# Side-chain changes in a minibinder against an Asp/Glu/hydantoin racemase

A binder at this site must cover nonpolar side chains while accommodating the serines, threonines and charged residues scattered among them. Burying a polar group costs it its water, so shape and hydrogen bonding have to be solved together. The target was an Asp/Glu/hydantoin racemase from the Rhizobium/Agrobacterium group, and the binder was a three-helix protein of 63 residues.

Target sequence: MAQVRKLTFIHTVPALESFFSSLASERLPDWQLSSISDESLLLQTIERGHVGEDVADRLAKHVDDAKNGGSSAIIVTCSTLGEAVDALAAKTVTPLYRIDRGMAEKAVSQASTIGVLATLPTTLDPTTRLLQQTAERLNRRCKFVPRLCSDAFARLRNGDREGHDALVRDAYEALSSDVELVVLAQASMARALHSSPQHRPYLTSPELGMDHIAGLLRLSRMSSD

Starting binder: MSYEEFIDTEEFEEEMQRFLEKYRRRFEKKYRENNGGGELTEEDREEIREKLDLLGMIYFNAL

Here is the predicted structure of the unmutated complex.
């Protein structure tokens, strides 16, 4: 096979380009990588409190551009947009993936009581719905305990990273005492837990998502996801 | 390198600050155009600061 396949990422901020390019190069060394970043997708959604029709249309435009640019697969890395990605994937021949599905599948396979922790409701809600839908699809009976730590968001806005991390850690500890496993809806929250000497279970999306998608792409035939 | 390690790097911080400076200039230009090319008011500067604070939070929490 002389054909080089192209993987295109759609991100909300430019810093994600280098991070995901590194993850993809490690897992899919034979693929050509490309990235599109559009911060308006997330900014408008947070200001509005939901994914609007104009944001969904702009995402669809980026997907079309990637398809017309020769992409063999497309990954959208913003979990807040995940439901818009699912809706678009149902209408798109080119494989289109949300980054958080691998994390959701692992969570519902490993635990029956799962905490969902976030600092933003625009991420908490779609992550919780993904987990619920994943449990249903896999015939798993799970209880989900969503927890919003909005005070941590306010601390970070004021430049108080230590205060943000302390509040996230406290919320994680409280939630983890009631559940078997915690899903962090925003991967940035793991910074608060990374240096903890306690090795309590939690999951985040980036590495698990890339592992999952890379596994699907290595198959000789891509079935619908 | 894990994502939580990545966001702690100087490179991430520098990229975020370059991004915010780019948007500061774009917002200031838009506000000046809305003022007919005049100076930014104190209210304009406050609104721009609020927009940049939110953009920084989004950048940090993009994933």
């Amino acid at each position: 096979m002389a054909q080089v396949r192209k993987l295109t990422f759609i991100h909300t901020v430019p810093a994600l380009e280098s991070f995901f390019s590194s993850l993809a190069s490690e897992r899919l060394p034979d693929w050509q990588l490309s990235s599109i970043s559009d911060e308006s997708l997330l900014l408008q959604t947070i200001e509005r409190g939901h994914v609007g029709e104009d944001v969904a249309d702009r995402l669809a435009k980026h997907v079309d551009d990637a398809k017309n640019g020769g992409s063999s697969a497309i990954i959208v890395t913003c979990s807040t947009l995940g439901e818009a990605v699912d809706a678009l994937a149902a209408k798109t021949v080119t494989p289109l993936y949300r980054i958080d599905r691998g994390m959701a599948e692992k969570a519902v396979s490993q635990a029956s009581t799962i905490g969902v922790l976030a600092t933003l409701p625009t991420t908490l809600d779609p992550t919780t719905r993904l987990l619920q839908q994943t449990a249903e699809r896999l015939n798993r009976r799970c209880k989900f305990v969503p927890r919003l730590c909005s005070d941590a968001f306010a601390r970070l806005r004021n430049g108080d990273r230590e205060g943000h991390d302390a509040l996230v850690r406290d919320a994680y500890e409280a939630l983890s005492s009631d559940v078997e496993l915690v899903v962090l809806a925003q991967a940035s929250m793991a910074r608060a837990l990374h240096s903890s000497p306690q090795h309590r279970p939690y999951l985040t999306s980036p590495e698990l998502g890339m592992d999952h998608i890379a596994g699907l792409l290595r198959l000789s035939r891509m079935s619908s996801d | 390198m894990s994502y939580e390690e990545f966001i702690d790097t100087e490179e991430f911080e520098e990229e975020m600050q370059r991004f915010l400076e780019k948007y500061r200039r774009r917002f200031e230009k838009k506000y000046r155009e809305n003022n007919g090319g005049g100076e930014l008011t104190e209210e304009d500067r406050e609104e721009i600061r609020e927009k940049l604070d939110l953009l920084g939070m989004i950048y940090f929490n993009a994933l």

All structures and binding changes described here were a computational model's predictions, not experimental observations. Each trial was built on and compared with the current lead, initially the starting binder. Changed residues always belong to the binder, and their partners to the target.

## 1. Tyr59Phe

Tyr59, in the third helix, lay against target Val13, Pro14 and Ala15 and hydrogen-bonded to the Ala15 backbone. Removing its hydroxyl was computed to be neutral, and the lead was retained. Phe59 kept Val13 and Ala15 but lost Pro14 and the hydrogen bond, suggesting that the hydroxyl contributed little on balance.

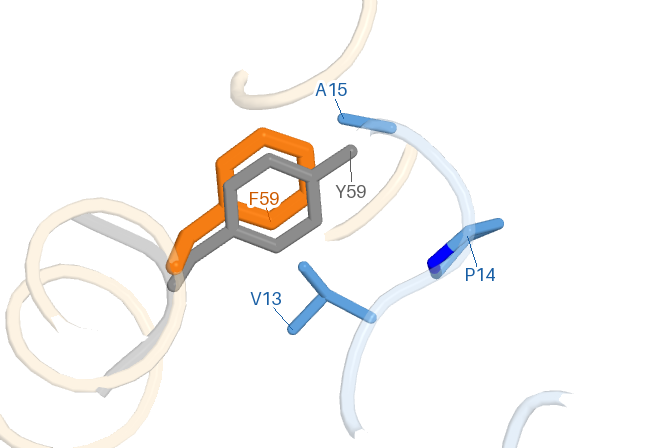
Tyr59Phe beside target Val13, Pro14 and Ala15, with the old side chain gray, the new one orange and target residues blue. Here and below, any dashes link polar atoms that lie close in one sampled model; the discussion ignores those that don't recur across predictions.

## 2. Phe60Arg

Phe60, also in the third helix, contacted target Leu156, Ser188 and Arg191. Arginine was computed to make no appreciable difference and was not adopted. It retained Leu156 and brought its positive charge near target Arg161, which gained a salt bridge from binder Asp8. That pairing may have offset the repulsion and lost packing.

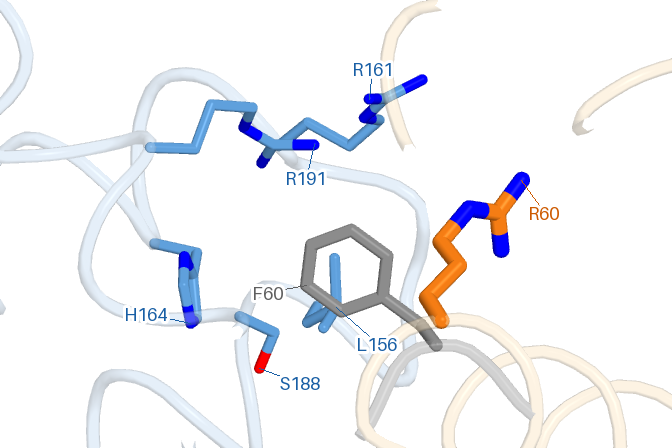
Phe60Arg with target Leu156, Arg161, Ser188 and Arg191.

## 3. Leu63Phe

The C-terminal Leu63 sat among target Leu16, Phe20, Ala187 and Pro206, with a main-chain hydrogen bond to Ala187. The change to phenylalanine was computed to be unfavorable and was dropped. The ring reached the same neighbors, without the hydrogen bond. Its extra bulk found no new partner and may have crowded the chain end.

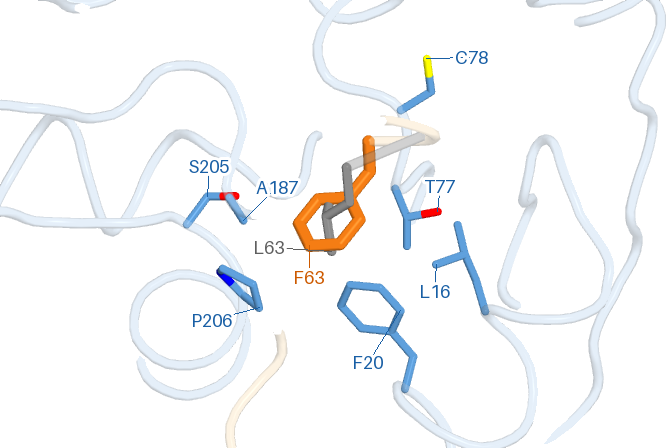
Leu63Phe among target Leu16, Phe20, Ala187 and Pro206.

## 4. Phe60Tyr

This change added a hydroxyl to the ring that met target Leu156, Ser188 and Arg191. The computed effect was negligible, leaving the lead in place. Tyr60 touched Leu156 and Arg161 and hydrogen-bonded to the latter, apparently exchanging one set of contacts for another of similar value.

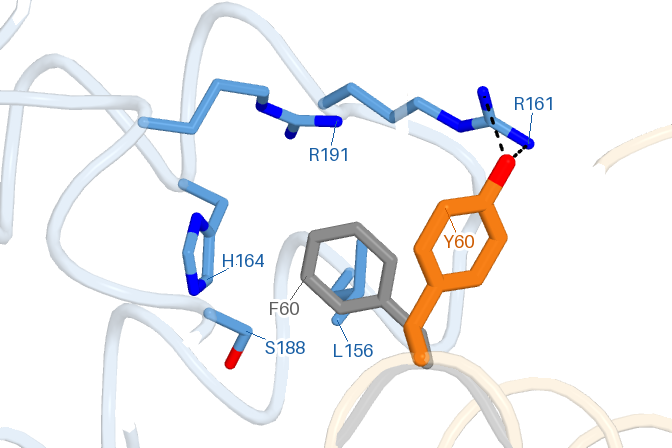
Phe60Tyr with target Leu156, Arg161, Ser188 and Arg191.

## 5. Glu50Leu

Glu50, in the third helix, hydrogen-bonded through its backbone to target Arg157. Leucine was computed to be neutral and was not kept. It had no persistent contact with the target, so neither the acid nor that hydrogen bond seemed essential.

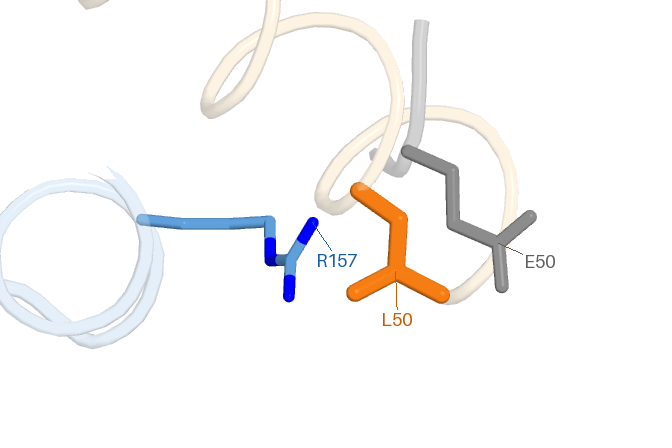
Glu50Leu near target Arg157.

## 6. Ile58Lys and Phe60Arg

Two third-helix residues became basic together. Ile58 had rested against target Leu42, Leu43 and Ile46, and Phe60 against Leu156, Ser188 and Arg191. The pair was computed to be favorable and became the current lead.

Lys58 kept Leu42 and Ile46 and added a hydrogen bond to target Thr122. Lysine suits such a boundary, since its hydrocarbon stem can cover nonpolar residues while its amine reaches a hydroxyl. Arg60 lost the ring's packing and lay near the like-charged target Arg191. Because Phe60Arg alone had been neutral, Lys58 was the likelier source of the gain, although cooperation was not excluded.

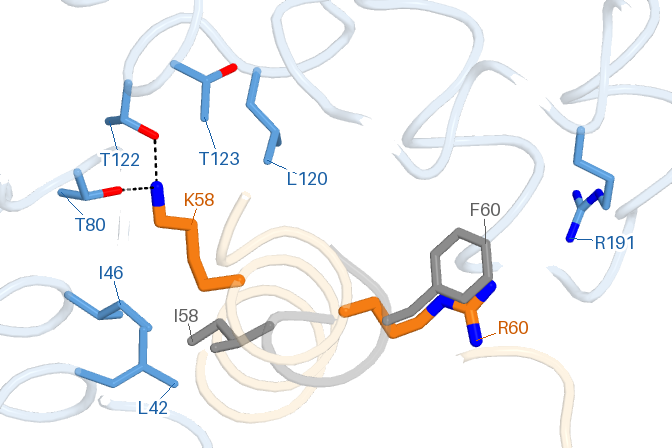
Ile58Lys and Phe60Arg with target Leu42, Ile46, Thr122 and Arg191.

## 7. Asn61His

Near the end of the third helix, Asn61 touched target Gln186 and hydrogen-bonded to Ser188. Histidine was computed to be unfavorable, and asparagine stayed. His61 preserved a hydrogen bond to Ser188 but lost Gln186. The compact amide probably fitted this polar spot better than a rigid ring.

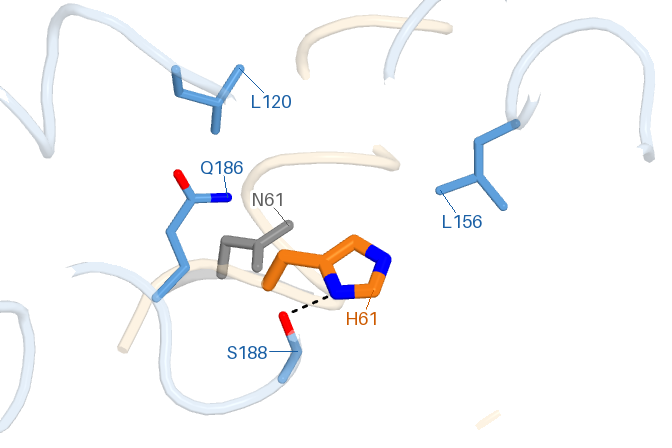
Asn61His with target Gln186 and Ser188.

## 8. Lys51Leu

Lys51, in the third helix, had no stable contact with the target. Its replacement by leucine was computed to be unfavorable and was discarded. Leu51 made no lasting contact either, and the interface offered no clear explanation.

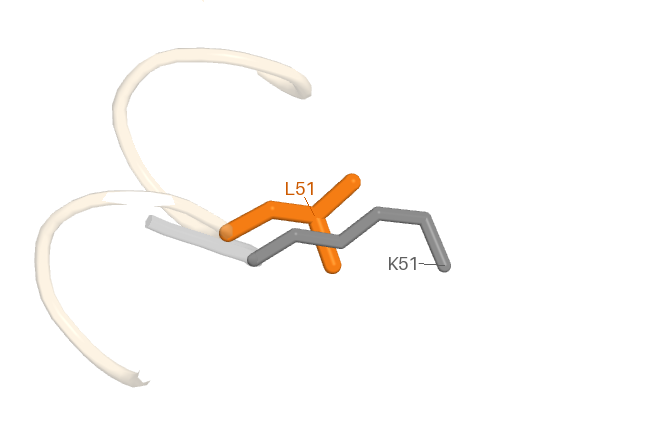
Lys51Leu, with no target residue close enough to be drawn.

## 9. Lys58Leu

In the current lead, Lys58 lay along target Leu42 and Ile46 and hydrogen-bonded to Thr122. A return to a purely nonpolar side chain was computed to be unfavorable, so lysine was retained. Leu58 touched only Ile46. With Arg60 present in both designs, this comparison isolated position 58 and supported the inference that its long reach and polar tip mattered.

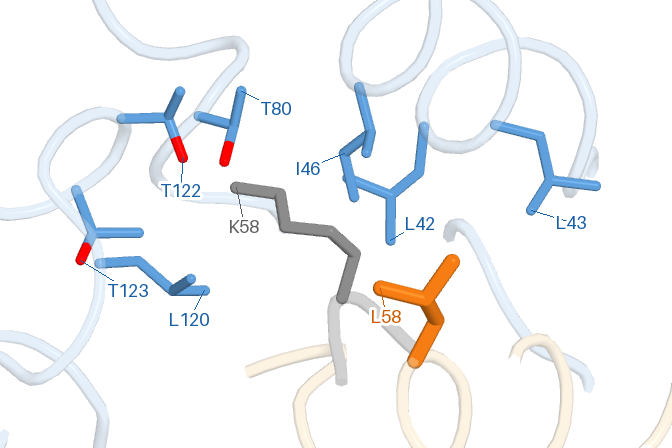
Lys58Leu with target Leu42, Ile46 and Thr122.

## 10. Leu55Arg

Leu55, in the third helix, covered target Leu42, Leu43 and Ile46. Arginine here was computed to be strongly unfavorable and was rejected. It retained only Ile46, and binder Asp53 and Leu54 also lost packing contacts. Unlike Lys58, it found no hydrogen-bond partner, so the likely cost was an unsatisfied charge on a poorly covered hydrophobic patch.

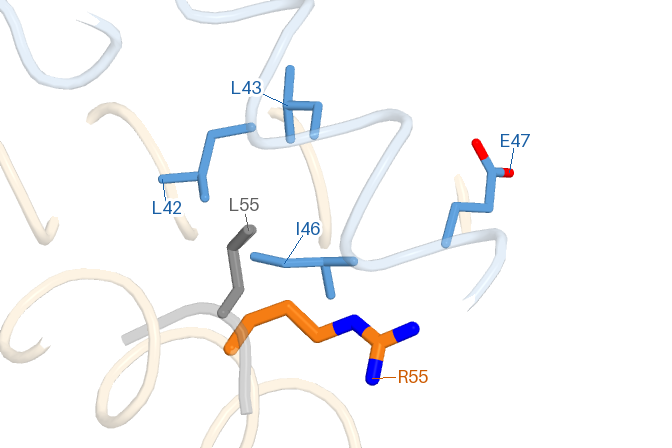
Leu55Arg against target Leu42, Leu43 and Ile46.

## 11. Asp8Glu and Leu54Glu

Asp8, in the first helix, formed salt bridges with target Arg161 and Arg191, while Leu54, in the third, touched Ile46. Making both glutamate was computed to be unfavorable, and the lead stood. Glu8 kept the salt bridges, and Glu54 kept Ile46 while hydrogen-bonding to target Thr122. Partly burying a carboxylate may have cost more than that bond returned, but the two changes were not separated.

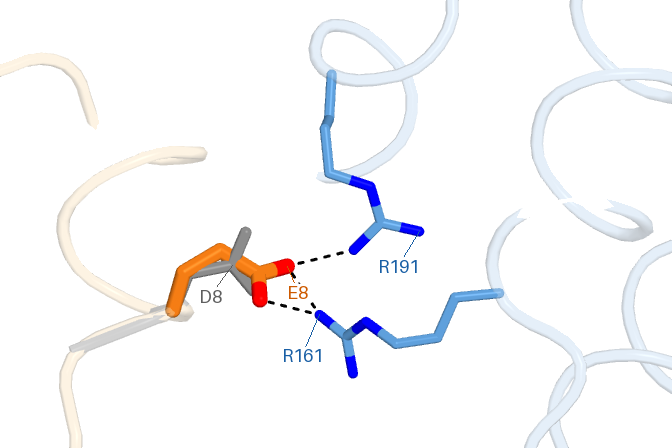
Asp8Glu with target Arg161 and Arg191.

## 12. Tyr3Leu and Tyr59Pro

Tyr3, in the first helix, contacted target Leu16, Phe19, Ala187, Ser188 and Pro206, and its backbone hydrogen-bonded to Glu207. Tyr59 lay against Val13, Ala15 and Leu42. The computed effect of replacing both was strongly unfavorable, and neither change was kept.

The binder adopted a different pose. Leu3 lost Leu16 and Ser188 and gained Thr204, while Pro59 had no sustained target contact. Proline lacks the amide hydrogen that a helix uses and may have distorted the third helix, although the loss of either aromatic ring could also have contributed.

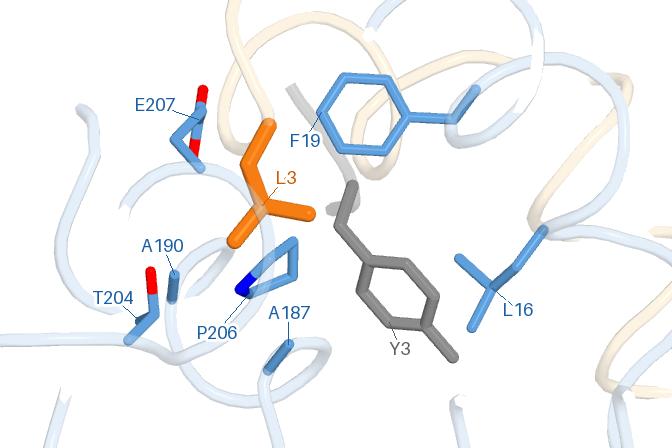
Tyr3Leu with target Leu16, Phe19, Ala187, Thr204 and Pro206.

## 13. Phe6Val and Glu15Ser

Phe6, in the first helix, lay over target Ala15, Leu16 and Phe19, whereas binder Glu15, in the second, only grazed Ala15. Together the changes were computed to be unfavorable and were set aside. The pose shifted, Val6 no longer reached target Phe19, and Ser15 hydrogen-bonded to target Glu39. Lost aromatic packing was a plausible cause, but neither change was tested alone.

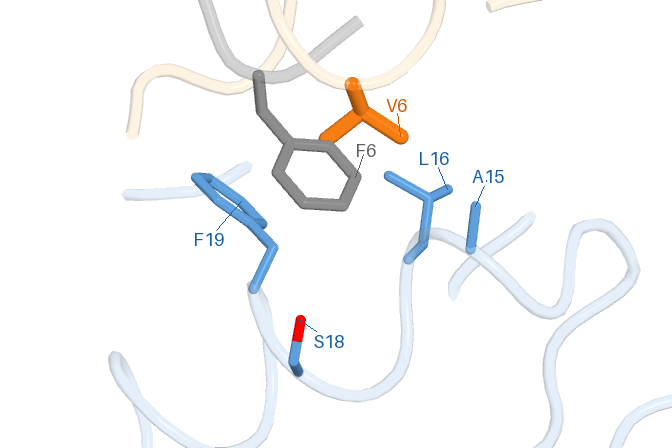
Phe6Val with target Ala15, Leu16 and Phe19.

## 14. Ile7Ala

Ile7, in the first helix, touched target Ser188. Shortening it to alanine was computed to be unfavorable, so isoleucine remained. Ala7 fell short of the target, binder Phe6 lost target Leu16, and binder Ala62 lost its main-chain hydrogen bond to target Ser79. The larger side chain may have helped seat both ends of the binder.

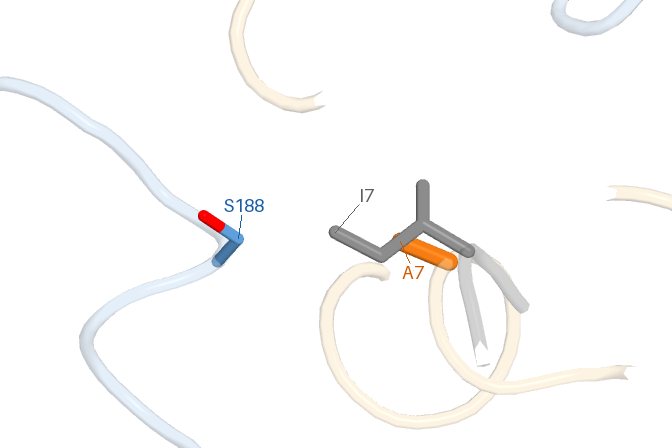
Ile7Ala beside target Ser188.

## 15. Phe27Leu and Leu54Tyr

Phe27, in the second helix, brushed target Leu43 and Glu47, and Leu54 contacted Ile46. This combination was computed to be unfavorable and was not carried forward. Leu27 had no regular target contact, while Tyr54 met Phe153 and Arg157 instead of Ile46. As in trial 11, replacing Leu54 accompanied a setback, but the second change prevented attribution.

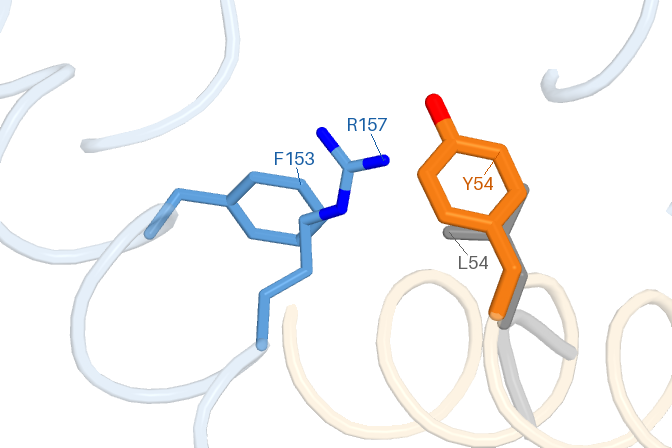
Leu54Tyr with target Phe153 and Arg157, the old binder laid onto the new pose.

## 16. Glu4His

Glu4, in the first helix, contacted target Ser188, Ala190, Arg191 and His194 and hydrogen-bonded to His194. Histidine was computed to be unfavorable, and the lead was unchanged. The pose shifted, and His4 lost both Ser188 and the hydrogen bond. A flexible acid probably complemented the neighboring arginine and histidine better than a largely neutral ring.

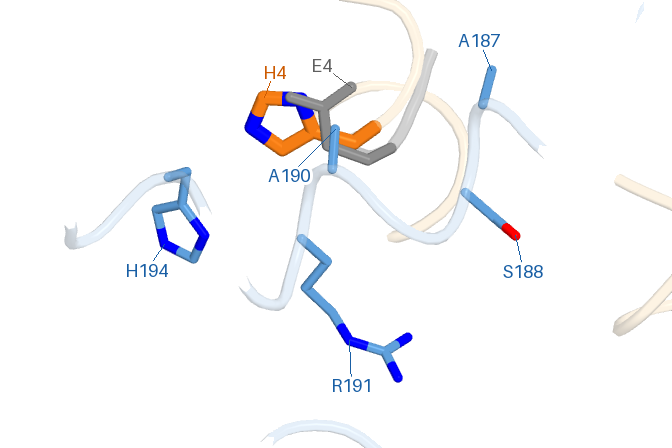
Glu4His with target Ser188, Ala190, Arg191 and His194.

## 17. Leu63Ala

In the current lead, the terminal Leu63 touched target Phe20, Thr77, Ile99 and Pro206, with a main-chain hydrogen bond to Ala187. Trimming it to alanine was computed to be favorable, and this design became the current lead.

Ala63 kept only Phe20 and Pro206 and lost the hydrogen bond, so its own contacts did not explain the gain. Elsewhere, binder Phe12 reached target Leu16. Together with the phenylalanine result in trial 3, this suggested that a small terminal residue let the binder settle with less crowding.

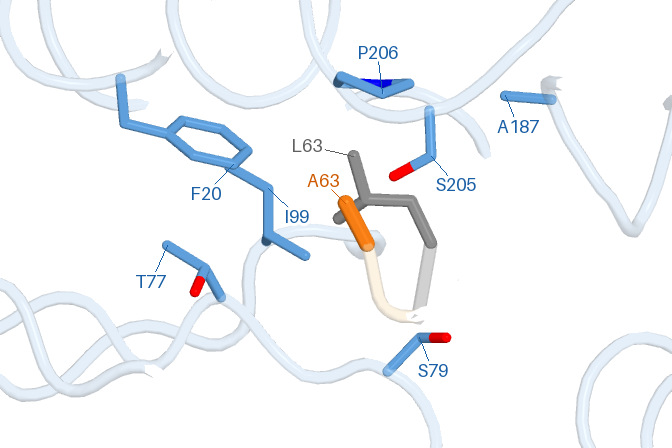
Leu63Ala with target Phe20, Thr77, Ile99, Ala187 and Pro206.

## 18. Phe27Tyr and Met57Phe

Phe27 rested against target Glu47, and Met57, in the third helix, against Leu120, Phe153 and Leu156. The double change was computed to be neutral and was not adopted. Tyr27 hydrogen-bonded to Glu47, while Phe57 kept Leu120 and Phe153 and exchanged Leu156 for Gln186. Both may have been tolerated, or their effects may have canceled.

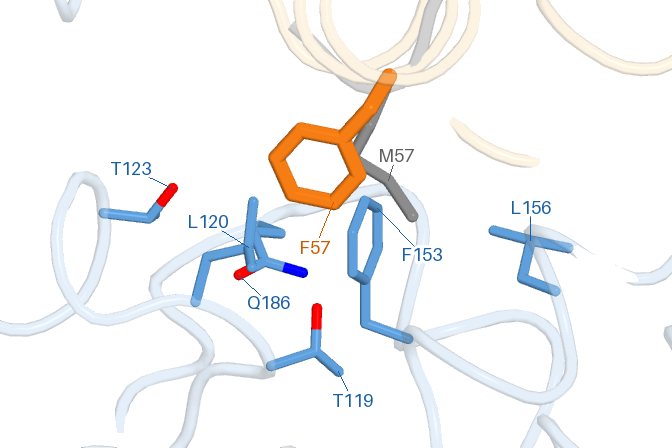
Met57Phe with target Leu120, Phe153, Leu156 and Gln186.

## The resulting design and the preferences of the site

The best design came from trial 17 and carried Ile58Lys, Phe60Arg and Leu63Ala. It was predicted to bind better than the starting binder, with a confidently modelled interface.

Final binder: MSYEEFIDTEEFEEEMQRFLEKYRRRFEKKYRENNGGGELTEEDREEIREKLDLLGMKYRNAA

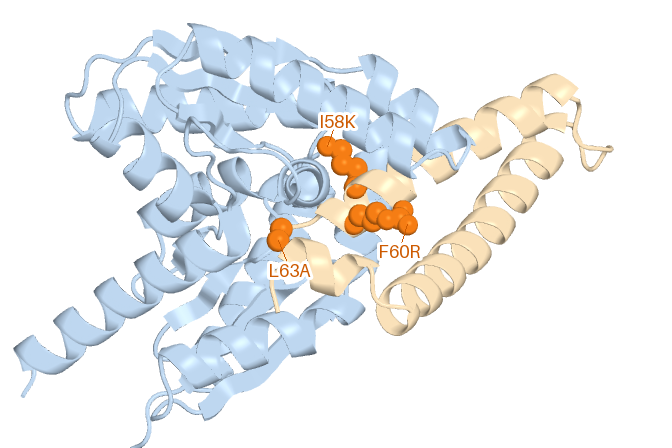
The whole final complex, with the target pale blue, the binder pale orange and side chains that differ from the start as orange spheres.

Along the binder's third helix, the predictions favored a nonpolar leucine at position 55, over target Leu42 and Ile46, and a lysine at 58, whose tip reached target Thr122 and Thr123 in the final model. They preferred a compact amide at 61, beside target Gln186 and Ser188, and a small residue at 63, against target Phe20 and Pro206. Nonpolar residues at 54 and 57 covered target Leu120, although their roles were not isolated. Position 60 accepted aromatic or basic side chains, 59 tolerated phenylalanine, and 50 tolerated leucine.

In the first helix, the predictions favored glutamate at position 4, near target His194, and the bulk of isoleucine at 7. Binder Asp8 paired with target Arg161 and Arg191. Aromatic rings at 3 and 6 covered target Leu16 and Phe19 and appeared worth keeping, on the evidence of paired changes only.

The predictions argued most strongly against arginine at 55 and against proline at 59 combined with leucine at 3. They also disfavored histidine at 4 or 61, alanine at 7, leucine at 51 or 58, and added bulk at the C terminus. Overall, they favored keeping the hydrophobic patches covered and introducing charge at their edges, where a long side chain could reach a polar partner.